TOM20 is a receptor subunit of the mitochondrial protein import machinery, here from a flowering plant of the Pentapetalae. Its binding site in this case is an extended, mostly helical surface, where aromatic and aliphatic side chains lie among charged ones.

Target sequence: MESSSELDRLHFFEQACKISEATYASNPLDADNLTRWAGALLELSQFQSVPDSQKMIQDAISKLEEALSINPKKHDALWCLGNAQTSFAFLTNKEDEARPYFEKAAQYFQQAVDEDPSNEIYLKSLEISTRCLSILTKAEEDTVLLNVIH

The starting design is a 92-residue minibinder that meets this surface mainly through two helices.

Starting sequence: MSDLIKELIKELLEESKDFKDRYDKAISKAKSSSFSGGSGDDEEFYEIVDEVWIEAFAFKFFQYIIKFLMKLLKRRGLSIDDFEDLFFYLLI

Predicted structure:
Amino acid sequence: MESSSELDRLHFFEQACKISEATYASNPLDADNLTRWAGALLELSQFQSVPDSQKMIQDAISKLEEALSINPKKHDALWCLGNAQTSFAFLTNKEDEARPYFEKAAQYFQQAVDEDPSNEIYLKSLEISTRCLSILTKAEEDTVLLNVIH
Amino acid sequence: MSDLIKELIKELLEESKDFKDRYDKAISKAKSSSFSGGSGDDEEFYEIVDEVWIEAFAFKFFQYIIKFLMKLLKRRGLSIDDFEDLFFYLLI
Repeated sequence: MESSSELDRLHFFEQACKISEATYASNPLDADNLTRWAGALLELSQFQSVPDSQKMIQDAISKLEEALSINPKKHDALWCLGNAQTSFAFLTNKEDEARPYFEKAAQYFQQAVDEDPSNEIYLKSLEISTRCLSILTKAEEDTVLLNVIH
Repeated sequence: MSDLIKELIKELLEESKDFKDRYDKAISKAKSSSFSGGSGDDEEFYEIVDEVWIEAFAFKFFQYIIKFLMKLLKRRGLSIDDFEDLFFYLLI
């Protein structure tokens, strides 16, 4: 039942990647195209095994870094980098390993907010990533307490 | 801490409803449009792609965080019964 809608989304982002690749061949300094390509790659990464997902996220990050080298104030690319870090945090199985990804995500989300301060999506992303860091800190404190008691 | 995590999950679930609706609308708009990759309509196509991935990650960010928080509850031996149906939904 669900697979038709998910297949449509998969095909849409596969097509978006093909078109972005063709655009890059003719206009490699198009920061909007690089950002769009990275966004599509991040969407496709959700359909992959963990190792393939990690490779695809890293490819998206490389494209976003290229976009920022062209336009250092590109807030949607900064926001997309935050999402890439969040995706890495989700792939981790351990709390310790998630913290650095949420730290990087919050840094990128803050940069996106700095460039577009009224953007509701960026503000929400920053708020939530910051609350996740606070929760991870409390989880670490509880783990230390449990170890002392036991 | 279990109360903090549970309250954040509840808050995120409620807020995600608006973002899910926005994402569903963006997907519907993309389905009603044609993609050619030709030069004539490239700007409209790019706007549609941009809208879809932006709304997708605005919504999927909630899914990622909720799944992460539920994994944290489970690792600590804490109940996720209140969220079981939604956990199944989030795996889609």

All structures and effects on binding described here are computed, and only experiments could confirm them. Each variant is compared with its parent, the best design up to that point.

## Variant 1: I92R

I92R is expected to enhance affinity. The binder's last residue lies in a loop, where isoleucine has no lasting contact with the target. As arginine, it forms a backbone hydrogen bond to target Ser5. Nearby, binder Asp24 gains a salt bridge to target Arg9, and binder Tyr23 meets target Phe13, although binder Phe35 leaves target Phe12. The benefit may come from this resettling around the target's N-terminal region more than from the new charge itself. This variant becomes the parent.

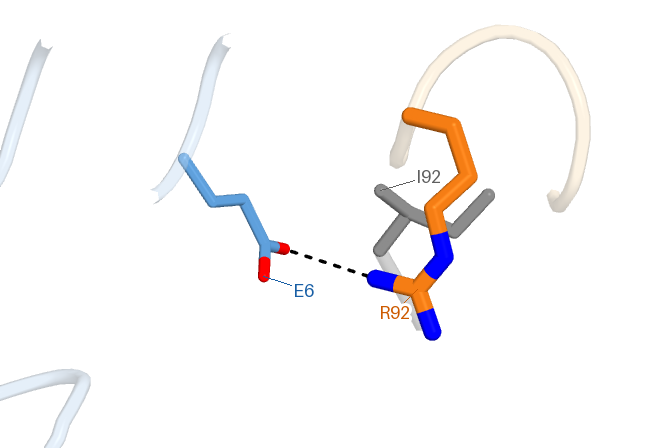
I92R near target Glu6, with the old binder laid onto the new pose, the old side chain in gray, the new one in orange and the target residue in blue. Dashes in these pictures mark polar contacts in a single prediction; some don't hold up in repeat predictions, and the text doesn't count them.

## Variant 2: K60R

Predicted affinity holds steady with K60R. In helix 2, the binder's lysine forms a salt bridge with target Glu43 and a hydrogen bond to the backbone of target Leu42. Arginine keeps the bridge and bonds to target Gln46 instead, but also approaches the positive charge of target Arg9. The gains and costs plausibly cancel, and lysine stays.

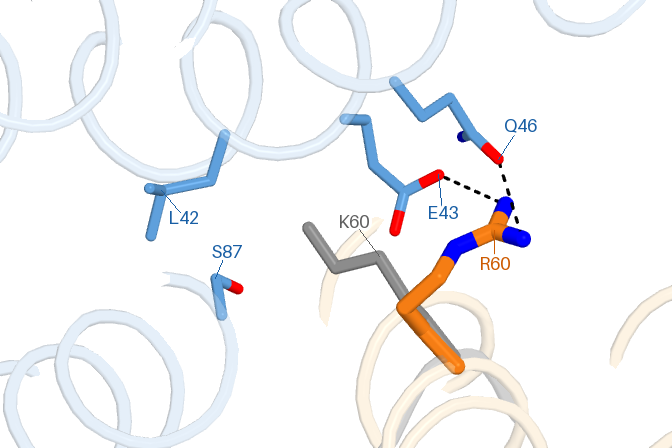
K60R with target Leu42, Glu43, Gln46 and Ser87.

## Variant 3: D24T

D24T is expected to reduce affinity. The aspartate in binder helix 1 pairs with target Arg9, whereas neutral threonine finds no regular partner. Binder Ile27 also loses touch with that arginine, and binder Tyr23 with target Phe13. In this parent, the combined loss of charge pairing and packing may outweigh the relief of a repulsion between binder Lys20 and target Arg9. The change is dropped.

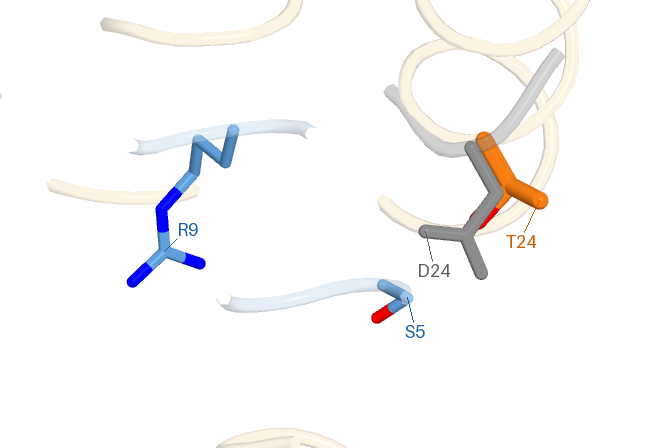
D24T with target Ser5 and Arg9.

## Variant 4: L72E

L72E is expected neither to help nor to hurt. The leucine, late in binder helix 2, rests against target Glu95. Glutamate puts a like charge beside that residue but also reaches target Leu136, which may compensate. Farther away, the salt bridge from binder Asp24 to target Arg9 gives way to a hydrogen bond from binder Tyr23. The parent keeps leucine.

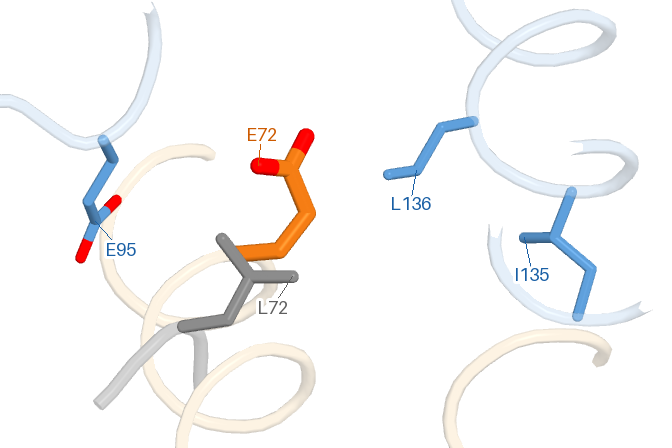
L72E beside target Glu95, Ile135 and Leu136.

## Variant 5: S34T

No real shift in affinity is expected from S34T. Threonine adds a methyl group while preserving the hydroxyl, and neither residue engages the target consistently from this binder loop. A conservative change at such a position presumably has little to act on, and it is not adopted.

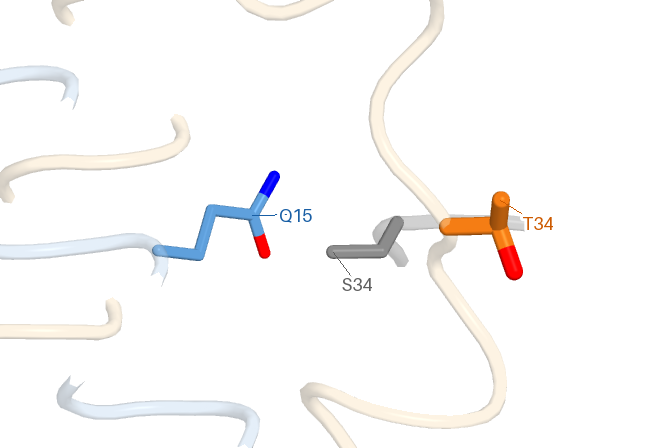
S34T near target Gln15.

## Variant 6: F57G

The change F57G is expected to help binding. In the middle of binder helix 2, the phenylalanine ring lies against target Gly39, Glu43, Trp79 and Cys80. Glycine gives up that packing, but its backbone forms a hydrogen bond to target Glu43, and the neighboring binder Ala58 now touches target Trp79.

Glycine usually destabilizes a helix, and removing an aromatic ring usually weakens an interface. One reading here is that the ring crowds the site, so that its removal lets the helix seat more comfortably. The variant, carrying I92R+F57G, becomes the parent.

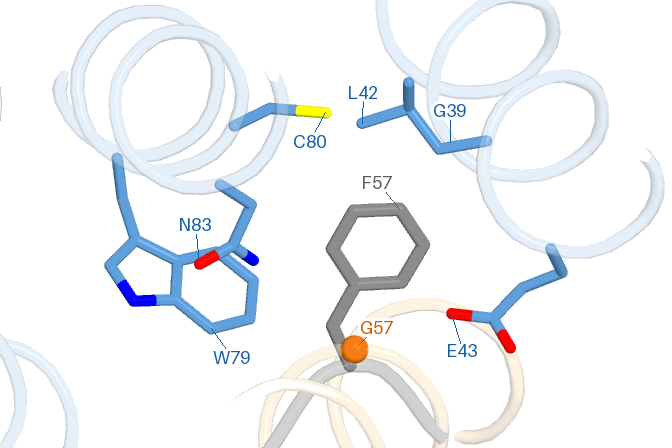
F57G among target Gly39, Leu42, Glu43, Trp79, Cys80 and Asn83.

## Variant 7: F68L

With F68L, expected affinity is about the same. The phenylalanine in binder helix 2 spans a nonpolar patch of target Ala98, Phe102 and Leu136, of which the smaller leucine reaches only Phe102. New contacts elsewhere, including a salt bridge from binder Arg75 to target Glu95, may make up the difference. Phenylalanine is retained.

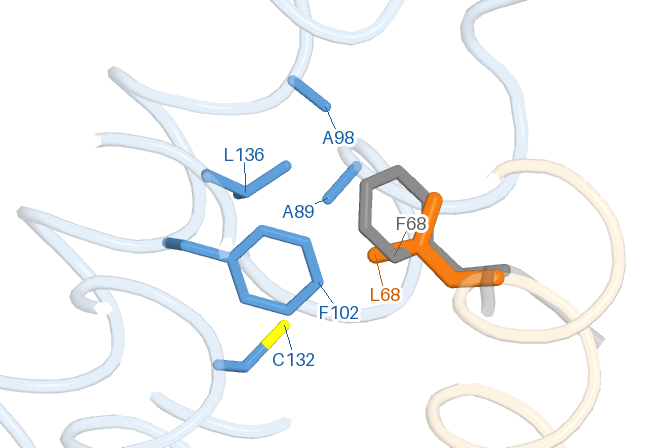
F68L with target Ala89, Ala98, Phe102, Cys132 and Leu136.

## Variant 8: K67M

K67M is expected to leave binding much as it is. Both side chains lean on target Phe90 from binder helix 2, and the other contacts are unaltered. The hydrocarbon stem of lysine appears to serve this ring as well as methionine does, and the parent stands.

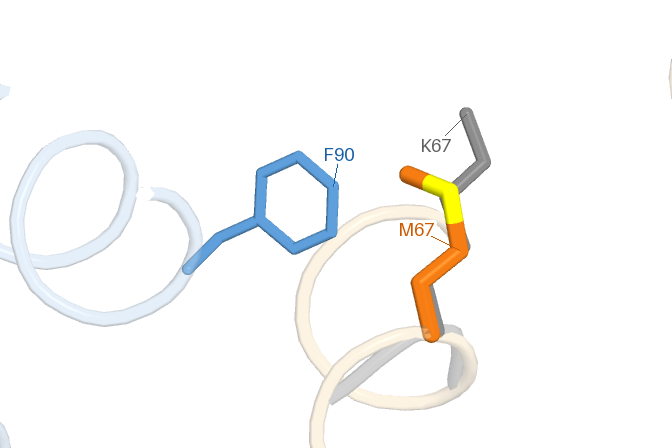
K67M against target Phe90.

## Variant 9: I27V

Little effect on affinity is expected from I27V. The isoleucine in binder helix 1 lies along target Arg9, while valine, one carbon smaller, only grazes it. This contact seems to contribute little on its own. Isoleucine remains.

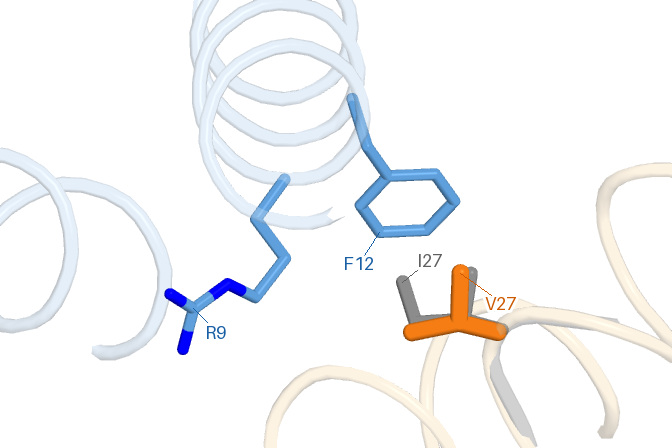
I27V with target Arg9 and Phe12.

## Variant 10: K20N

K20N is predicted to be neutral for binding. Asparagine in binder helix 1 replaces a like-charge encounter with target Arg9 by a hydrogen bond to it. That looks favorable, as does new packing by binder Phe19 and Tyr23, though binder Val49 parts from target Arg36. The contacts do not readily explain the lack of benefit, and the change is set aside.

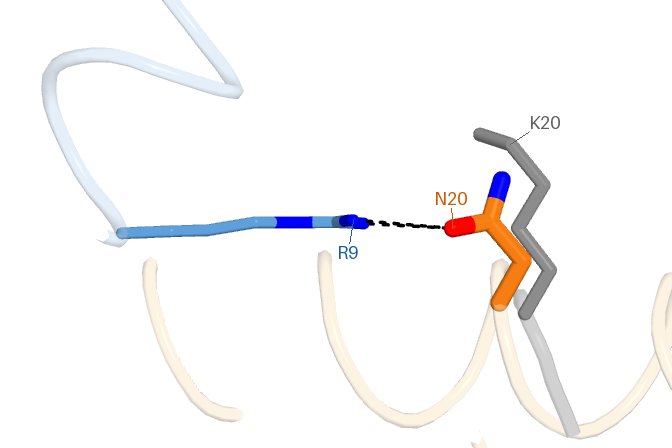
K20N beside target Arg9.

## Variant 11: L8H

The L8H variant is expected to bind about as well as its parent. Leucine in binder helix 1 contacts target Arg131, and histidine touches both that residue and target Ile135. The broader contact may be offset by the cost of shielding a more polar ring from water. Leucine is kept.

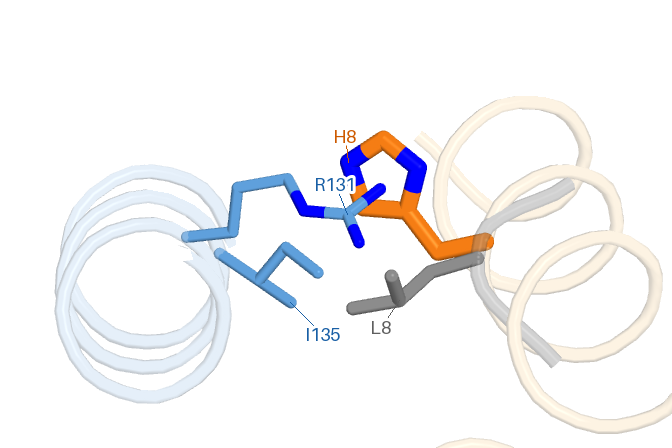
L8H with target Arg131 and Ile135.

## Variant 12: K60L

Neither a gain nor a loss of affinity is expected from K60L. Leucine cannot reproduce the binder lysine's salt bridge to target Glu43 or its hydrogen bond to the backbone of target Leu42, but it fits against both residues. Taken with K60R, this suggests that the position needs no positive charge when packing can substitute. The parent is unchanged.

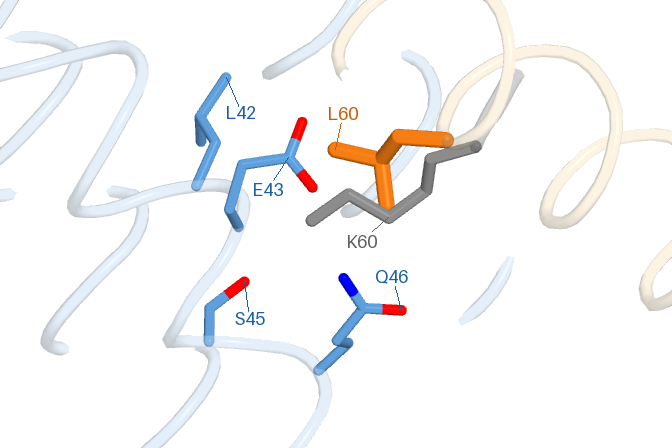
K60L with target Leu42, Glu43, Ser45 and Gln46.

## Variant 13: R75H

R75H makes no appreciable difference to predicted affinity. Near the end of binder helix 2, arginine donates a hydrogen bond to the backbone of Asn93 in a target loop. The shorter histidine makes no persistent contact. A peripheral bond like this may be worth little because water can replace it. Arginine stays in the parent.

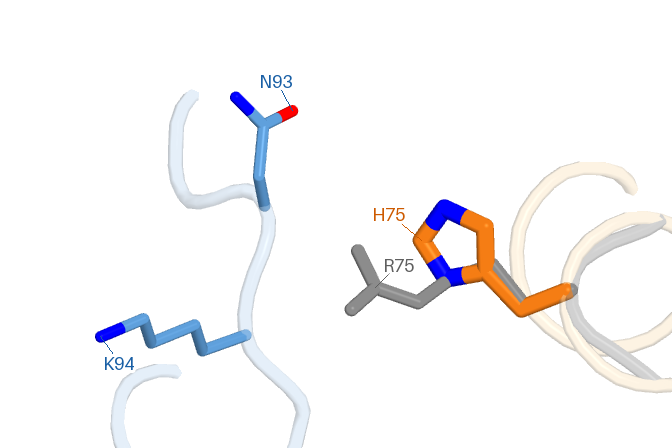
R75H near target Asn93 and Lys94.

## Variant 14: E11Y

Binding is expected to stay level with E11Y. The glutamate in binder helix 1 forms a salt bridge with target Arg131, whereas tyrosine hydrogen-bonds to target Lys124. Binder Leu8 also gains contact with target Ile135. The exchange appears roughly even and is not carried forward.

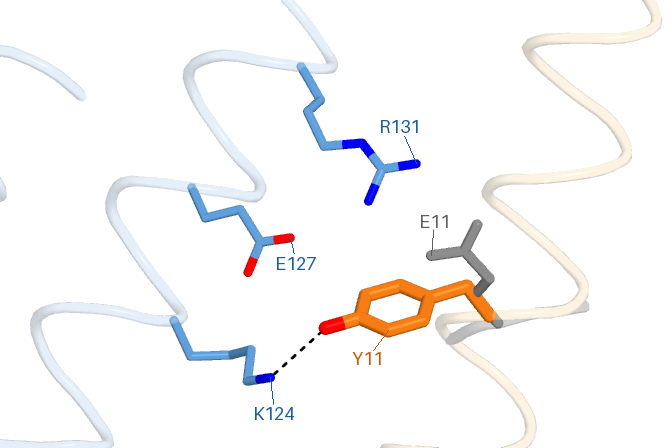
E11Y with target Lys124, Glu127 and Arg131.

## Variant 15: L13I

L13I is expected to have no notable effect on affinity. Neither isomer maintains contact with the target from this position in binder helix 1, so moving the side chain's branch point leaves the interface as it was. The parent keeps leucine.

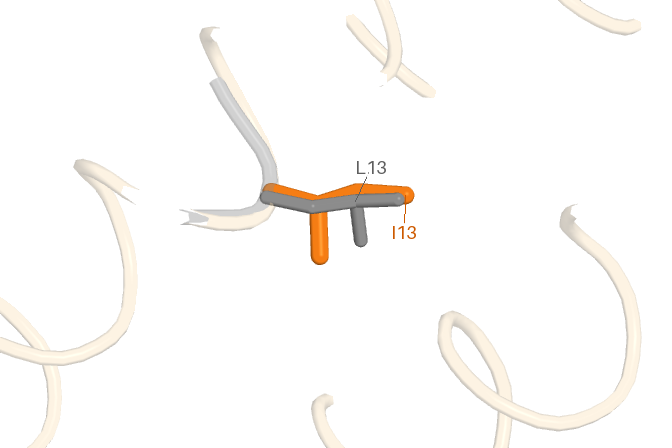
L13I, with no target residue close enough to be drawn.

## Variant 16: Y46E

For Y46E, expected affinity roughly matches the parent's. Early in binder helix 2, tyrosine rests on target Arg36. Glutamate preserves that contact, adds a backbone hydrogen bond to the same arginine, touches target Ile19 and hydrogen-bonds to target Thr23. The cost of partly burying a carboxylate may absorb what these additions offer. Tyrosine is retained.

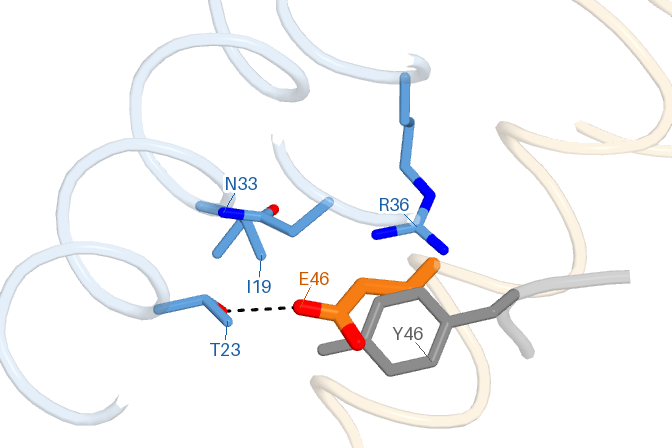
Y46E among target Ile19, Thr23, Asn33 and Arg36.

## Variant 17: V52M

V52M is not expected to enhance or reduce affinity. From binder helix 2, both valine and methionine cover target Phe12 and Phe13, an aromatic pair that seems to accept either nonpolar shape. Binder Ile48 joins this patch as binder Ala56 leaves it, and the salt bridge between binder Asp24 and target Arg9 is lost. Valine stays.

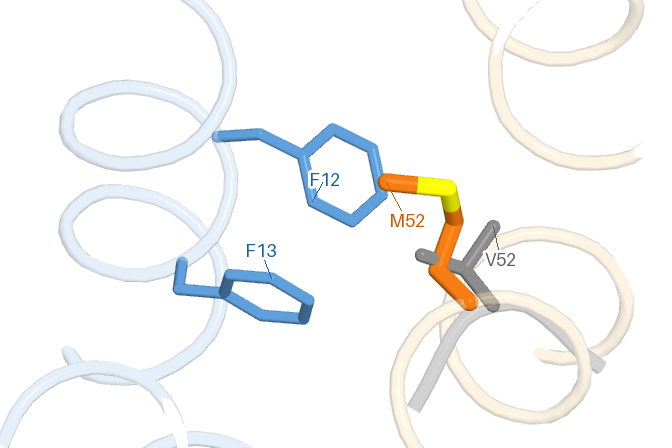
V52M against target Phe12 and Phe13.

## Variant 18: D24T

Made now in the parent containing Gly57, D24T is expected to leave affinity essentially unchanged. Threonine again forfeits the salt bridge to target Arg9. This time, however, binder Ile27 stays on that arginine and gains target Phe12, and binder Tyr23 has no contact with target Phe13 to lose. The earlier penalty may therefore reflect the surrounding packing more than the bridge alone. The change is not kept.

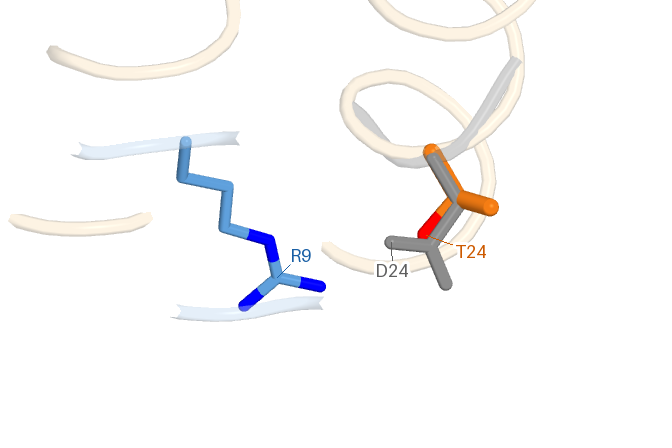
D24T beside target Arg9.

## The resulting design

The best design overall is I92R+F57G. It is predicted to bind far better than the starting design, and its interface is modelled with confidence.

Final sequence: MSDLIKELIKELLEESKDFKDRYDKAISKAKSSSFSGGSGDDEEFYEIVDEVWIEAGAFKFFQYIIKFLMKLLKRRGLSIDDFEDLFFYLLR

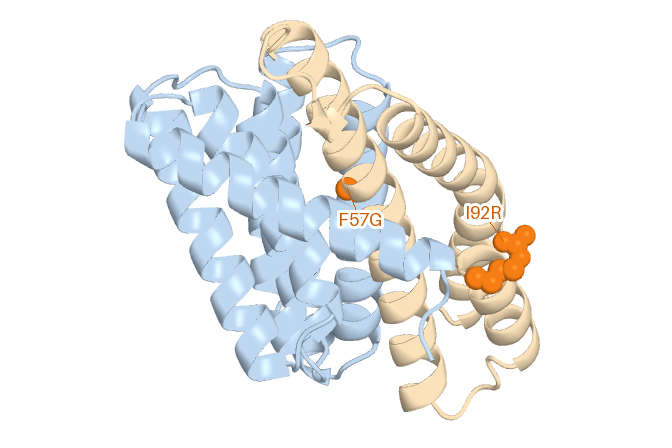
The whole final complex, with the target in pale blue, the binder in pale orange and the changes I92R+F57G as orange spheres.

## What the target asks of a binder

The predictions favor a binder whose second helix lays nonpolar side chains along the site. Binder Val49 and Val52 cover the patch around target Phe12, while binder Trp53, Ile54 and Ala58 gather at target Trp79. Binder Phe61, Phe62 and Ile65 meet target Ile128, and binder Tyr64 and Phe68 reach target Phe90 and Phe102, respectively. Most of these positions are never varied, so their importance is inferred from contacts. Within this stretch, glycine is favored over phenylalanine at position 57, and at the binder's C-terminus arginine is favored over isoleucine.

Complementary charges border the modelled core. Binder Glu11, Glu15, Asp24 and Asp50 pair with target Arg131, Lys124, Arg9 and Arg36, and binder Arg22, Lys31 and Arg76 with target Glu120, Asp8 and Glu95. There is latitude in places: binder position 60 accepts lysine, arginine or leucine, positions 52 and 67 accept methionine, and position 68 accepts leucine.

The predictions argue against a bulky ring at binder position 57, and against giving up the Asp24 salt bridge when nearby packing goes with it. Extra hydrogen bonds at the margins, as at binder positions 20 and 46, bring no expected gain in affinity.